# Side-chain replacements in a minibinder against an MpsC domain

The target was a Na+-translocating membrane potential-generating system MpsC domain-containing protein from Bacillota, possibly a single domain of it. Its largely helical site combined leucines and tyrosines with serines and an acidic edge.

Target sequence: MSEADFEYQEKIRRLAVKIVKHYRGKGPENVKVKLDNESQITIEIKGILSSLSEILLKEGAADLVTEYWKVLKPYLERGFMEEMIETVGCRFSYSWRLCDLNHEGRSVIIQLNKSV

Starting binder sequence: SLEKALEEAESSLSSSSKYSKLELLMFYFYVSYKEKIAELLEEAKKYSPDDPEYKEIMKKVEEVKSSIASSFSEELEKILQ

Backbone model:
């Protein structure tokens, strides 16, 4: 992996940390950035849920947390992508996938594809 | 711990994004959710799980969960629009 690729990866990782801190009030548990190829980037964020949301899941109110995410997700996606364009200087199409709210630490997988 | 998480969310309102306010809304719907479900579960205790009355109450529990979640979703959309 080149020095430029490492710096690019780190820029994206720091942005993901920044967005989670803004939303959650503290940093995520883990952020992994993979440069899959020249046009595709995968970001995995563990620990994206707030303390309140995590407590509500434990209290058996997962459907409220799910509805919160379902409504909020497009707004967070737009905010993240605006920061990505400003930070890295290119546009992406994207997909977000919330992995398993009830298993494995409440991860979000973001797949970014560069726009031509 | 819930009380502490709520205090953290409330204290962030003055310095926070609108997302903290939306989480407080989620908490207020959760209180309604928990109170209503608890009332129905107390009523269900009067019956055996095999009784038609017990089964009807448990059906209402699921209906209440769905109804409150839908109302929350509607309020969130109004705020975010």
């Amino acid at each position: 992996m080149s020095e430029a690729d490492f710096e690019y990866q780190e820029k994206i990782r720091r942005l993901a940390v920044k967005i989670v801190k803004h939303y959650r009030g503290k940093g995520p548990e883990n952020v992994k950035v993979k440069l899959d190829n020249e046009s595709q980037i995968t970001i995995e964020i563990k620990g994206i849920l707030s303390s309140l949301s995590e407590i509500l899941l434990k209290e058996g109110a997962a459907d409220l947390v799910t509805e919160y995410w379902k409504v909020l997700k497009p707004y967070l996606e737009r905010g993240f992508m605006e920061e990505m364009i400003e930070t890295v200087g290119c546009r992406f199409s994207y997909s977000w996938r919330l992995c398993d709210l009830n298993h494995e630490g409440r991860s979000v997988i973001i797949q970014l594809n560069k726009s031509v | 711990s819930l009380e502490k998480a709520l205090e953290e969310a409330e204290s962030s309102l003055s310095s926070s994004s609108k997302y903290s306010k939306l989480e407080l809304l989620m908490f207020y719907f959760y209180v309604s959710y928990k109170e209503k479900i608890a009332e129905l579960l107390e009523e269900a205790k009067k019956y055996s799980p095999d009784d038609p009355e017990y089964k009807e109450i448990m059906k209402k529990v699921e209906e209440v969960k769905s109804s409150i979640a839908s109302s929350f979703s509607e309020e969130l959309e109004k705020i975010l629009q």

The binder, an 81-residue design with three helices, initially engaged the site through helices 2 and 3. All structures and binding outcomes described here were predicted from models of the complex, and none was measured. Each mutant was made from, and compared with, the best design so far, termed the reference.

## Helices 2 and 3 at the acidic edge

A38R, in binder helix 2, left the predicted likelihood of binding about the same and was not retained. Neither alanine nor arginine made lasting contact with the target, so the added charge apparently had no partner.

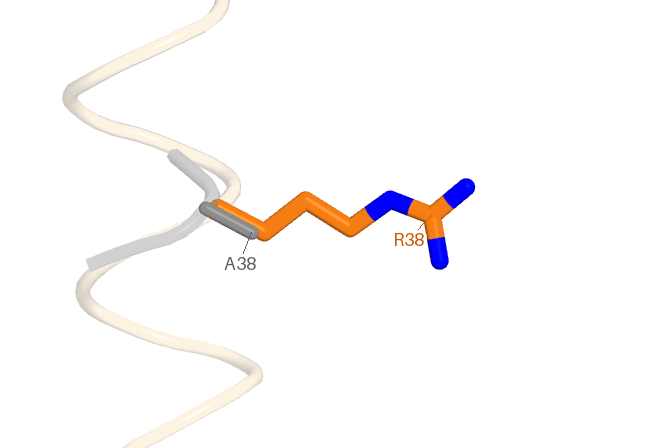
A38R, with the old side chain gray and the new one orange; target residues, blue in other close-ups, are too distant to appear. Throughout, dashed lines are the polar contacts of just the one model drawn; the discussion ignores those that don't recur across predictions.

The combination of F29I in helix 2 and F72Y in helix 3 was computed to be unfavorable. Binder Phe29 had only grazed target Leu64, whereas Phe72 had rested against target Leu64, Glu67 and Tyr68. The mutant could not be placed with confidence. Burying a tyrosine hydroxyl may have been costly, but neither replacement was tested alone.

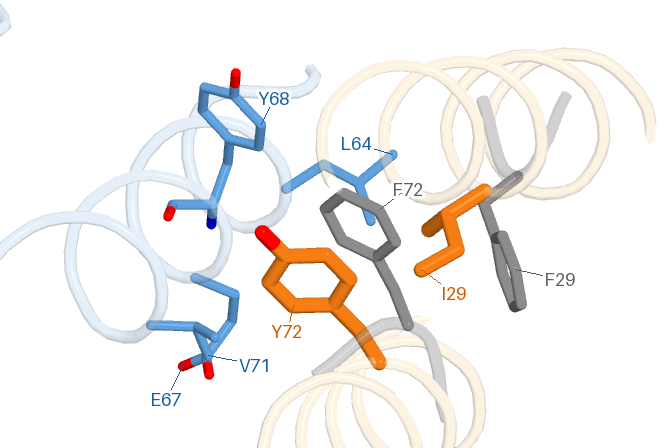
F72Y and F29I laid onto the earlier pose, with target Leu64, Glu67, Tyr68 and Val71.

A mutant carrying A69R and L76F, both in helix 3, was less likely to bind, by the model. Binder Ala69 had lain just within reach of target Asp63, Leu64 and Glu67, and binder Leu76 had packed against target Tyr68 and Val71. No reliable pose emerged, despite the acidic partners available to arginine; either larger side chain might have crowded the interface.

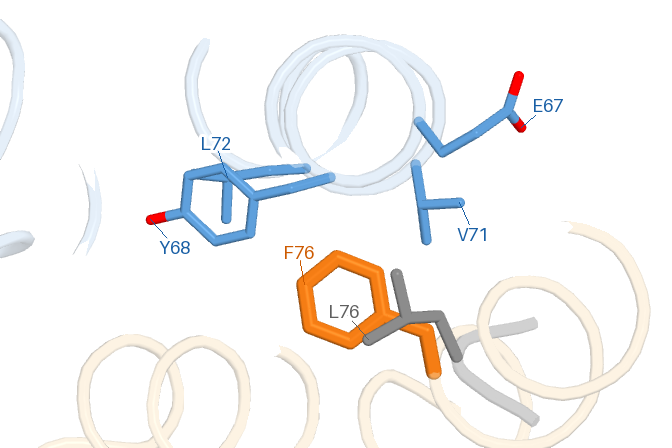
L76F beside target Glu67, Tyr68, Val71 and Leu72.

Y30V, in helix 2, was inferior by the score. Binder Tyr30 had covered target Leu56, Glu59 and Ala61 and hydrogen-bonded to Glu59. With valine, the binder's placement became uncertain, probably because a short, branched side chain could not span that surface.

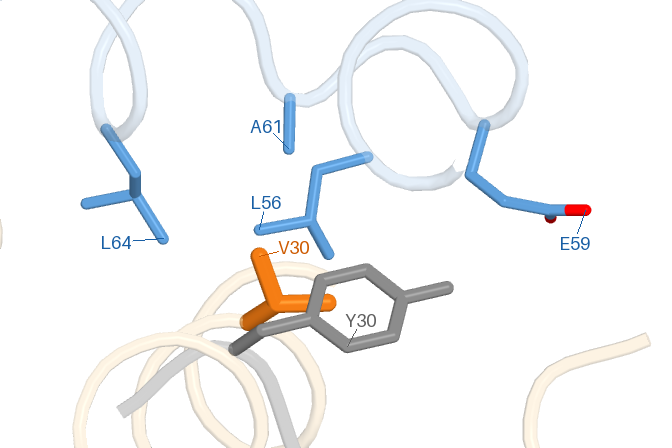
Y30V with target Leu56, Glu59, Ala61 and Leu64.

Pairing S17G in helix 2 with A69P in helix 3 made binding less likely in the model. Binder Ser17 had only brushed target His22, and Ala69 had been similarly peripheral, yet the mutant had no dependable pose. Glycine and proline both tend to destabilize helices, so the cost may have lain in the backbone.

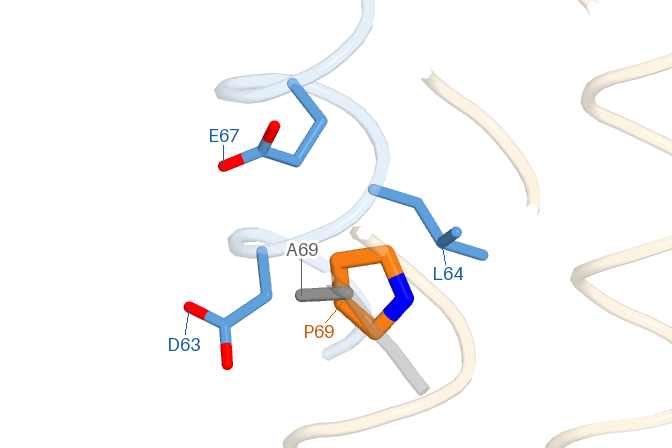
A69P near target Asp63, Leu64 and Glu67.

## Helix 1 and the surface around target Glu59 and Leu64

The helix 1 replacement A5H was computed to be roughly neutral, and the reference stayed unchanged. Binder Ala5 had made glancing contact with target Leu52 and Ile55, while histidine made no steady contact, suggesting that the original interaction contributed little.

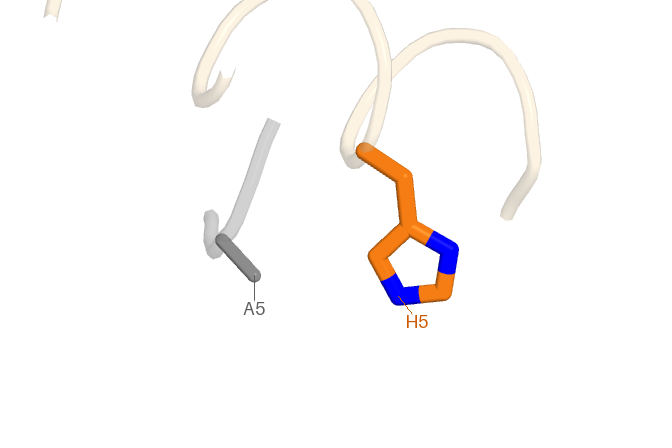
A5H, with the old binder laid onto the new pose and no target residue near enough to draw.

A69G, in helix 3, was unfavorable in the calculation. It removed the methyl group near target Asp63, Leu64 and Glu67, and the model no longer settled on a pose. Lost packing, greater helix flexibility or both could account for this.

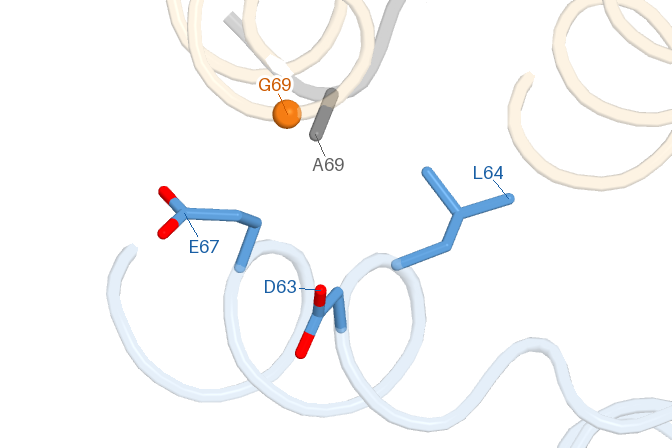
A69G facing target Asp63, Leu64 and Glu67.

With L2K in helix 1 and K34Y in helix 2, the binder scored as inferior to the reference. Binder Leu2 had no regular target partner, but Lys34 had formed a salt bridge with target Glu59, which tyrosine could not reproduce. That loss may explain the poorly defined complex, although an effect of L2K could not be excluded.

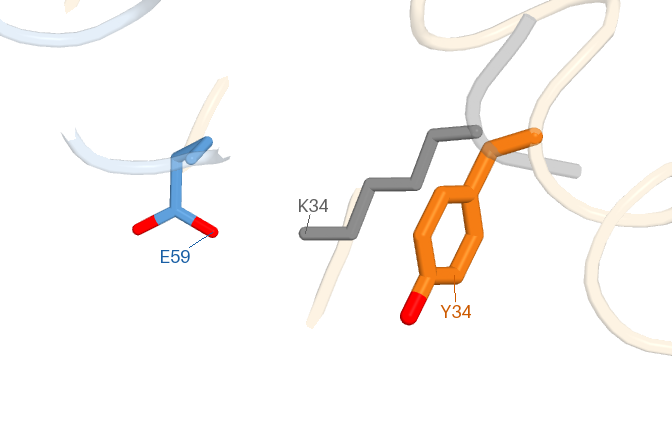
K34Y and target Glu59.

A69L, in helix 3, was more likely to bind, by the model, and became the reference. Leucine packed against target Asp63, Leu64 and Glu67, which alanine had scarcely reached. A helix-compatible, nonpolar side chain plausibly filled space here in a way that glycine, proline and arginine could not.

Elsewhere, binder Ala5 gained packing with target Leu52, binder Tyr30 reached target Leu64, and binder Ser17 hydrogen-bonded to the backbone of target His22. Binder Met26 lost contact with target Leu64, and binder Tyr33 lost its hydrogen bond to the backbone of target Gly60.

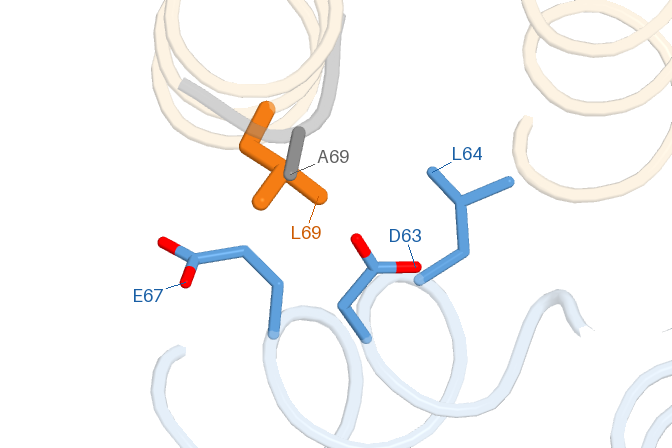
A69L alongside target Asp63, Leu64 and Glu67.

## The central face around target Tyr68 and Leu56

By the score, L22V in helix 2 was inferior to the new reference. Valine still lay against target Tyr68, as leucine had, but the recently gained contacts of binder Ala5 and Ser17 disappeared, along with packing between binder Met26 and target Ser53. The shorter, β-branched residue may have altered how the helix was seated.

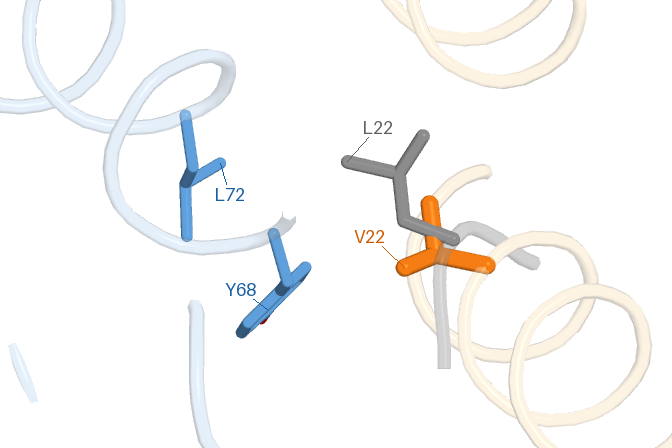
L22V with target Tyr68 and Leu72.

S20R, also in helix 2, was computed to be favorable and joined A69L in the reference. Neither serine nor arginine touched the target consistently. Binder Ala9 and Glu23 now packed against target Leu52, while binder Ala5 lost that contact and Ser17 lost its bond to target His22. The benefit may have been indirect, since the contacts offered no clear cause.

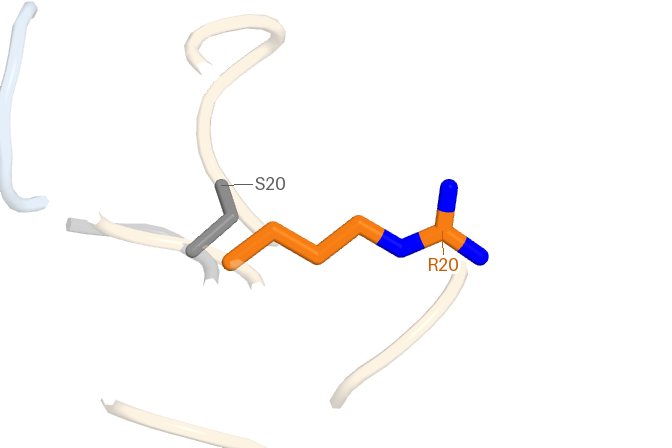
S20R, with no target residue close enough to be shown.

The helix 2 mutant Y30Q was far less likely to bind, by the model. In this reference, binder Tyr30 had stretched across target Leu56, Glu59, Ala61 and Leu64; glutamine gave no trustworthy placement. Since neither small, nonpolar valine nor polar glutamine could substitute, the broad aromatic ring was probably the important feature.

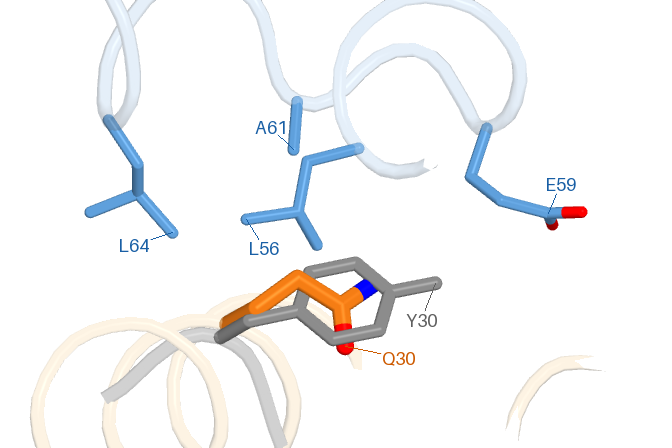
Y30Q among target Leu56, Glu59, Ala61 and Leu64.

L76T, in helix 3, was computed to be strongly unfavorable. Threonine kept contact with target Val71 but no longer reached Tyr68. Binder Tyr33 also lost its hydrogen bond to target Asp63 and its packing against Leu64, although binder Met26 regained contact with the latter. This hydrophobic patch appeared to need the length and nonpolar character of leucine.

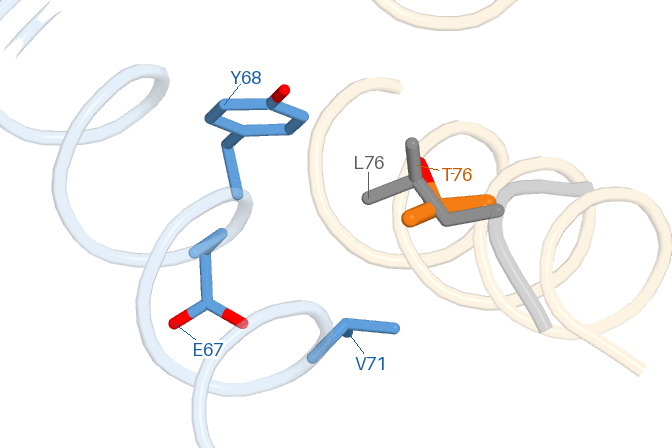
L76T next to target Glu67, Tyr68 and Val71.

## The flank around target Leu52, His22 and Tyr23

Together, S17D and F27K in helix 2 were superior by the score, and both were carried forward. Binder residue 17 had no steady target contact before or after. Lys27 packed against target Leu52 as phenylalanine had, presumably through its aliphatic stem.

Helix 1 also engaged more fully: binder Leu2, Leu6 and Ala9 gained contacts with target Glu59, Ile55 and Ser51, respectively, while binder Glu23 lost its packing against target Leu52. The wider footprint may explain the gain, which could not be assigned to either replacement alone.

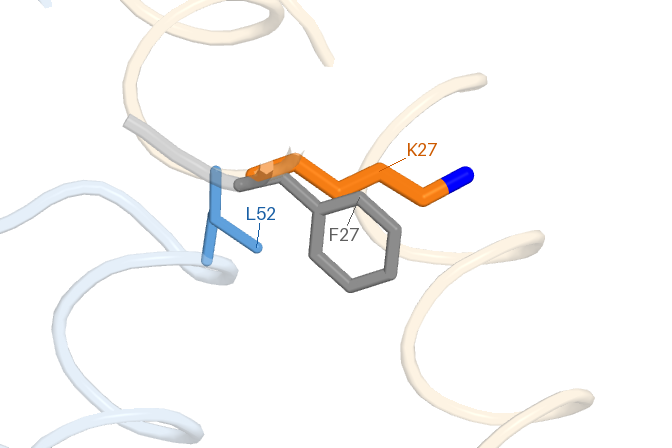
F27K beside target Leu52.

Combining Y19L and E23D in helix 2 lowered the modeled likelihood of binding. Binder Leu19 kept tyrosine's contacts with target His22, Tyr23 and Tyr75 but lost those with target Leu72 and Leu76. Binder Asp23 preserved glutamate's hydrogen bonds to target Ser50 and Tyr68 and added packing against Leu52. Binder Met26 reached target Val65, while binder Lys18 lost its hydrogen bond to target Tyr75. Reduced coverage at position 19 was a plausible cause, though it was not isolated.

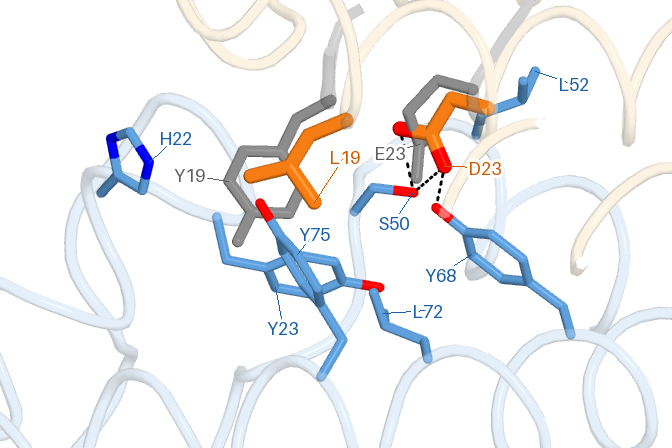
Y19L and E23D with target His22, Tyr23, Ser50, Leu52, Tyr68, Leu72 and Tyr75.

S15L, in the loop before helix 2, was computed to be unfavorable. Serine had no persistent partner, whereas leucine lay against target Tyr23, Arg24 and Gly25. However, neighboring binder Ser14 lost its hydrogen bond to the backbone of target His22 and its packing against target Tyr23. At target Leu52, binder Leu6 and Glu23 gained contact and Ala9 lost it. The new packing seemingly failed to repay the disturbance to the loop.

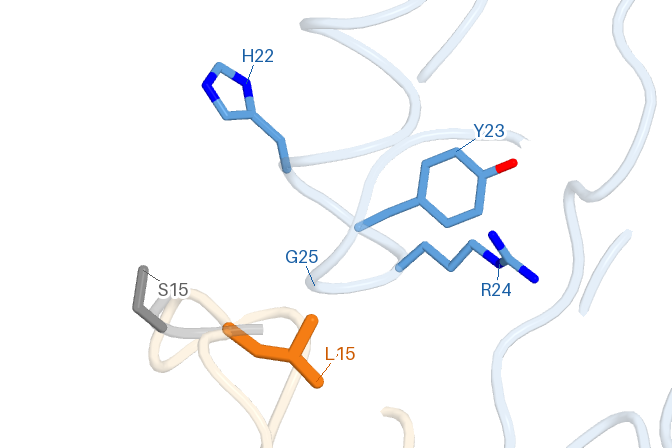
S15L near target His22, Tyr23, Arg24 and Gly25.

When S15L was accompanied by K34I in helix 2, the mutant was inferior by the score. Binder Leu15 merely skimmed target His22, and position 34 had no steady contact as either lysine or isoleucine. Binder Glu23 gained packing against target Leu52, but the Ser14 contacts again disappeared, as did the bond from binder Lys18 to target Tyr75. The recurring loss was consistent with leucine disturbing the loop.

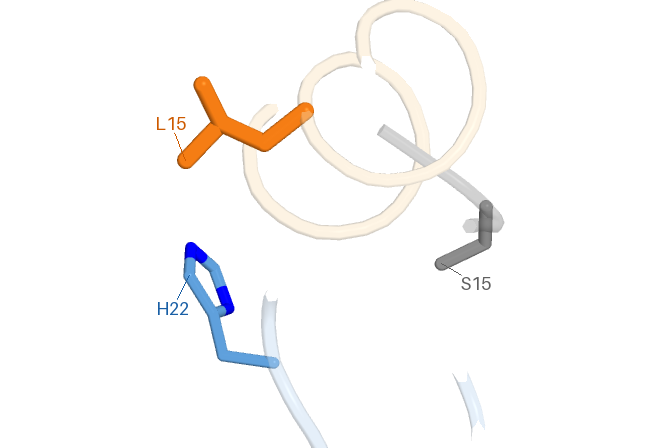
S15L and target His22, with the old binder laid onto the new pose.

## The interface as a whole

The best design carried S17D, S20R, F27K and A69L and was far more likely to bind, by the model, than the starting binder. Its interface was predicted with confidence.

Final binder sequence: SLEKALEEAESSLSSSDKYRKLELLMKYFYVSYKEKIAELLEEAKKYSPDDPEYKEIMKKVEEVKSSILSSFSEELEKILQ

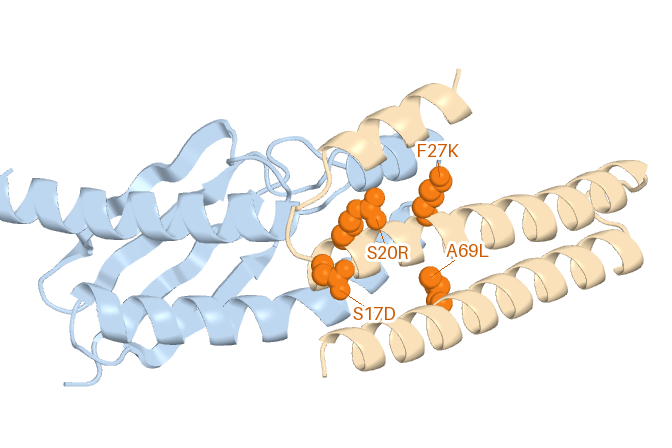
The final complex, with the target pale blue, the binder pale orange and side chains that differ from the start as orange spheres.

The predictions favored a broad hydrophobic face on binder helices 2 and 3. They preferred an aromatic ring at position 30 over target Leu56 and Leu64, leucine at 69 against target Leu64 and its acidic neighbors, and leucines at 22 and 76 against target Tyr68. Binder Tyr19, Met26, Phe72 and Leu80 completed this face, though none was tested alone.

Around it, the favored design formed hydrogen bonds from binder Ser14 to the backbone of target His22, Lys18 to target Tyr75, Glu23 to target Ser50 and Tyr68, Tyr33 to target Asp63, and Ser73 to target Glu67. Charged side chains were accommodated at binder positions 17, 20 and 27. The predictions disfavored smaller side chains at 22, 30 and 76, helix-destabilizing residues at 69, and leucine at 15, where added packing came at the expense of existing loop contacts.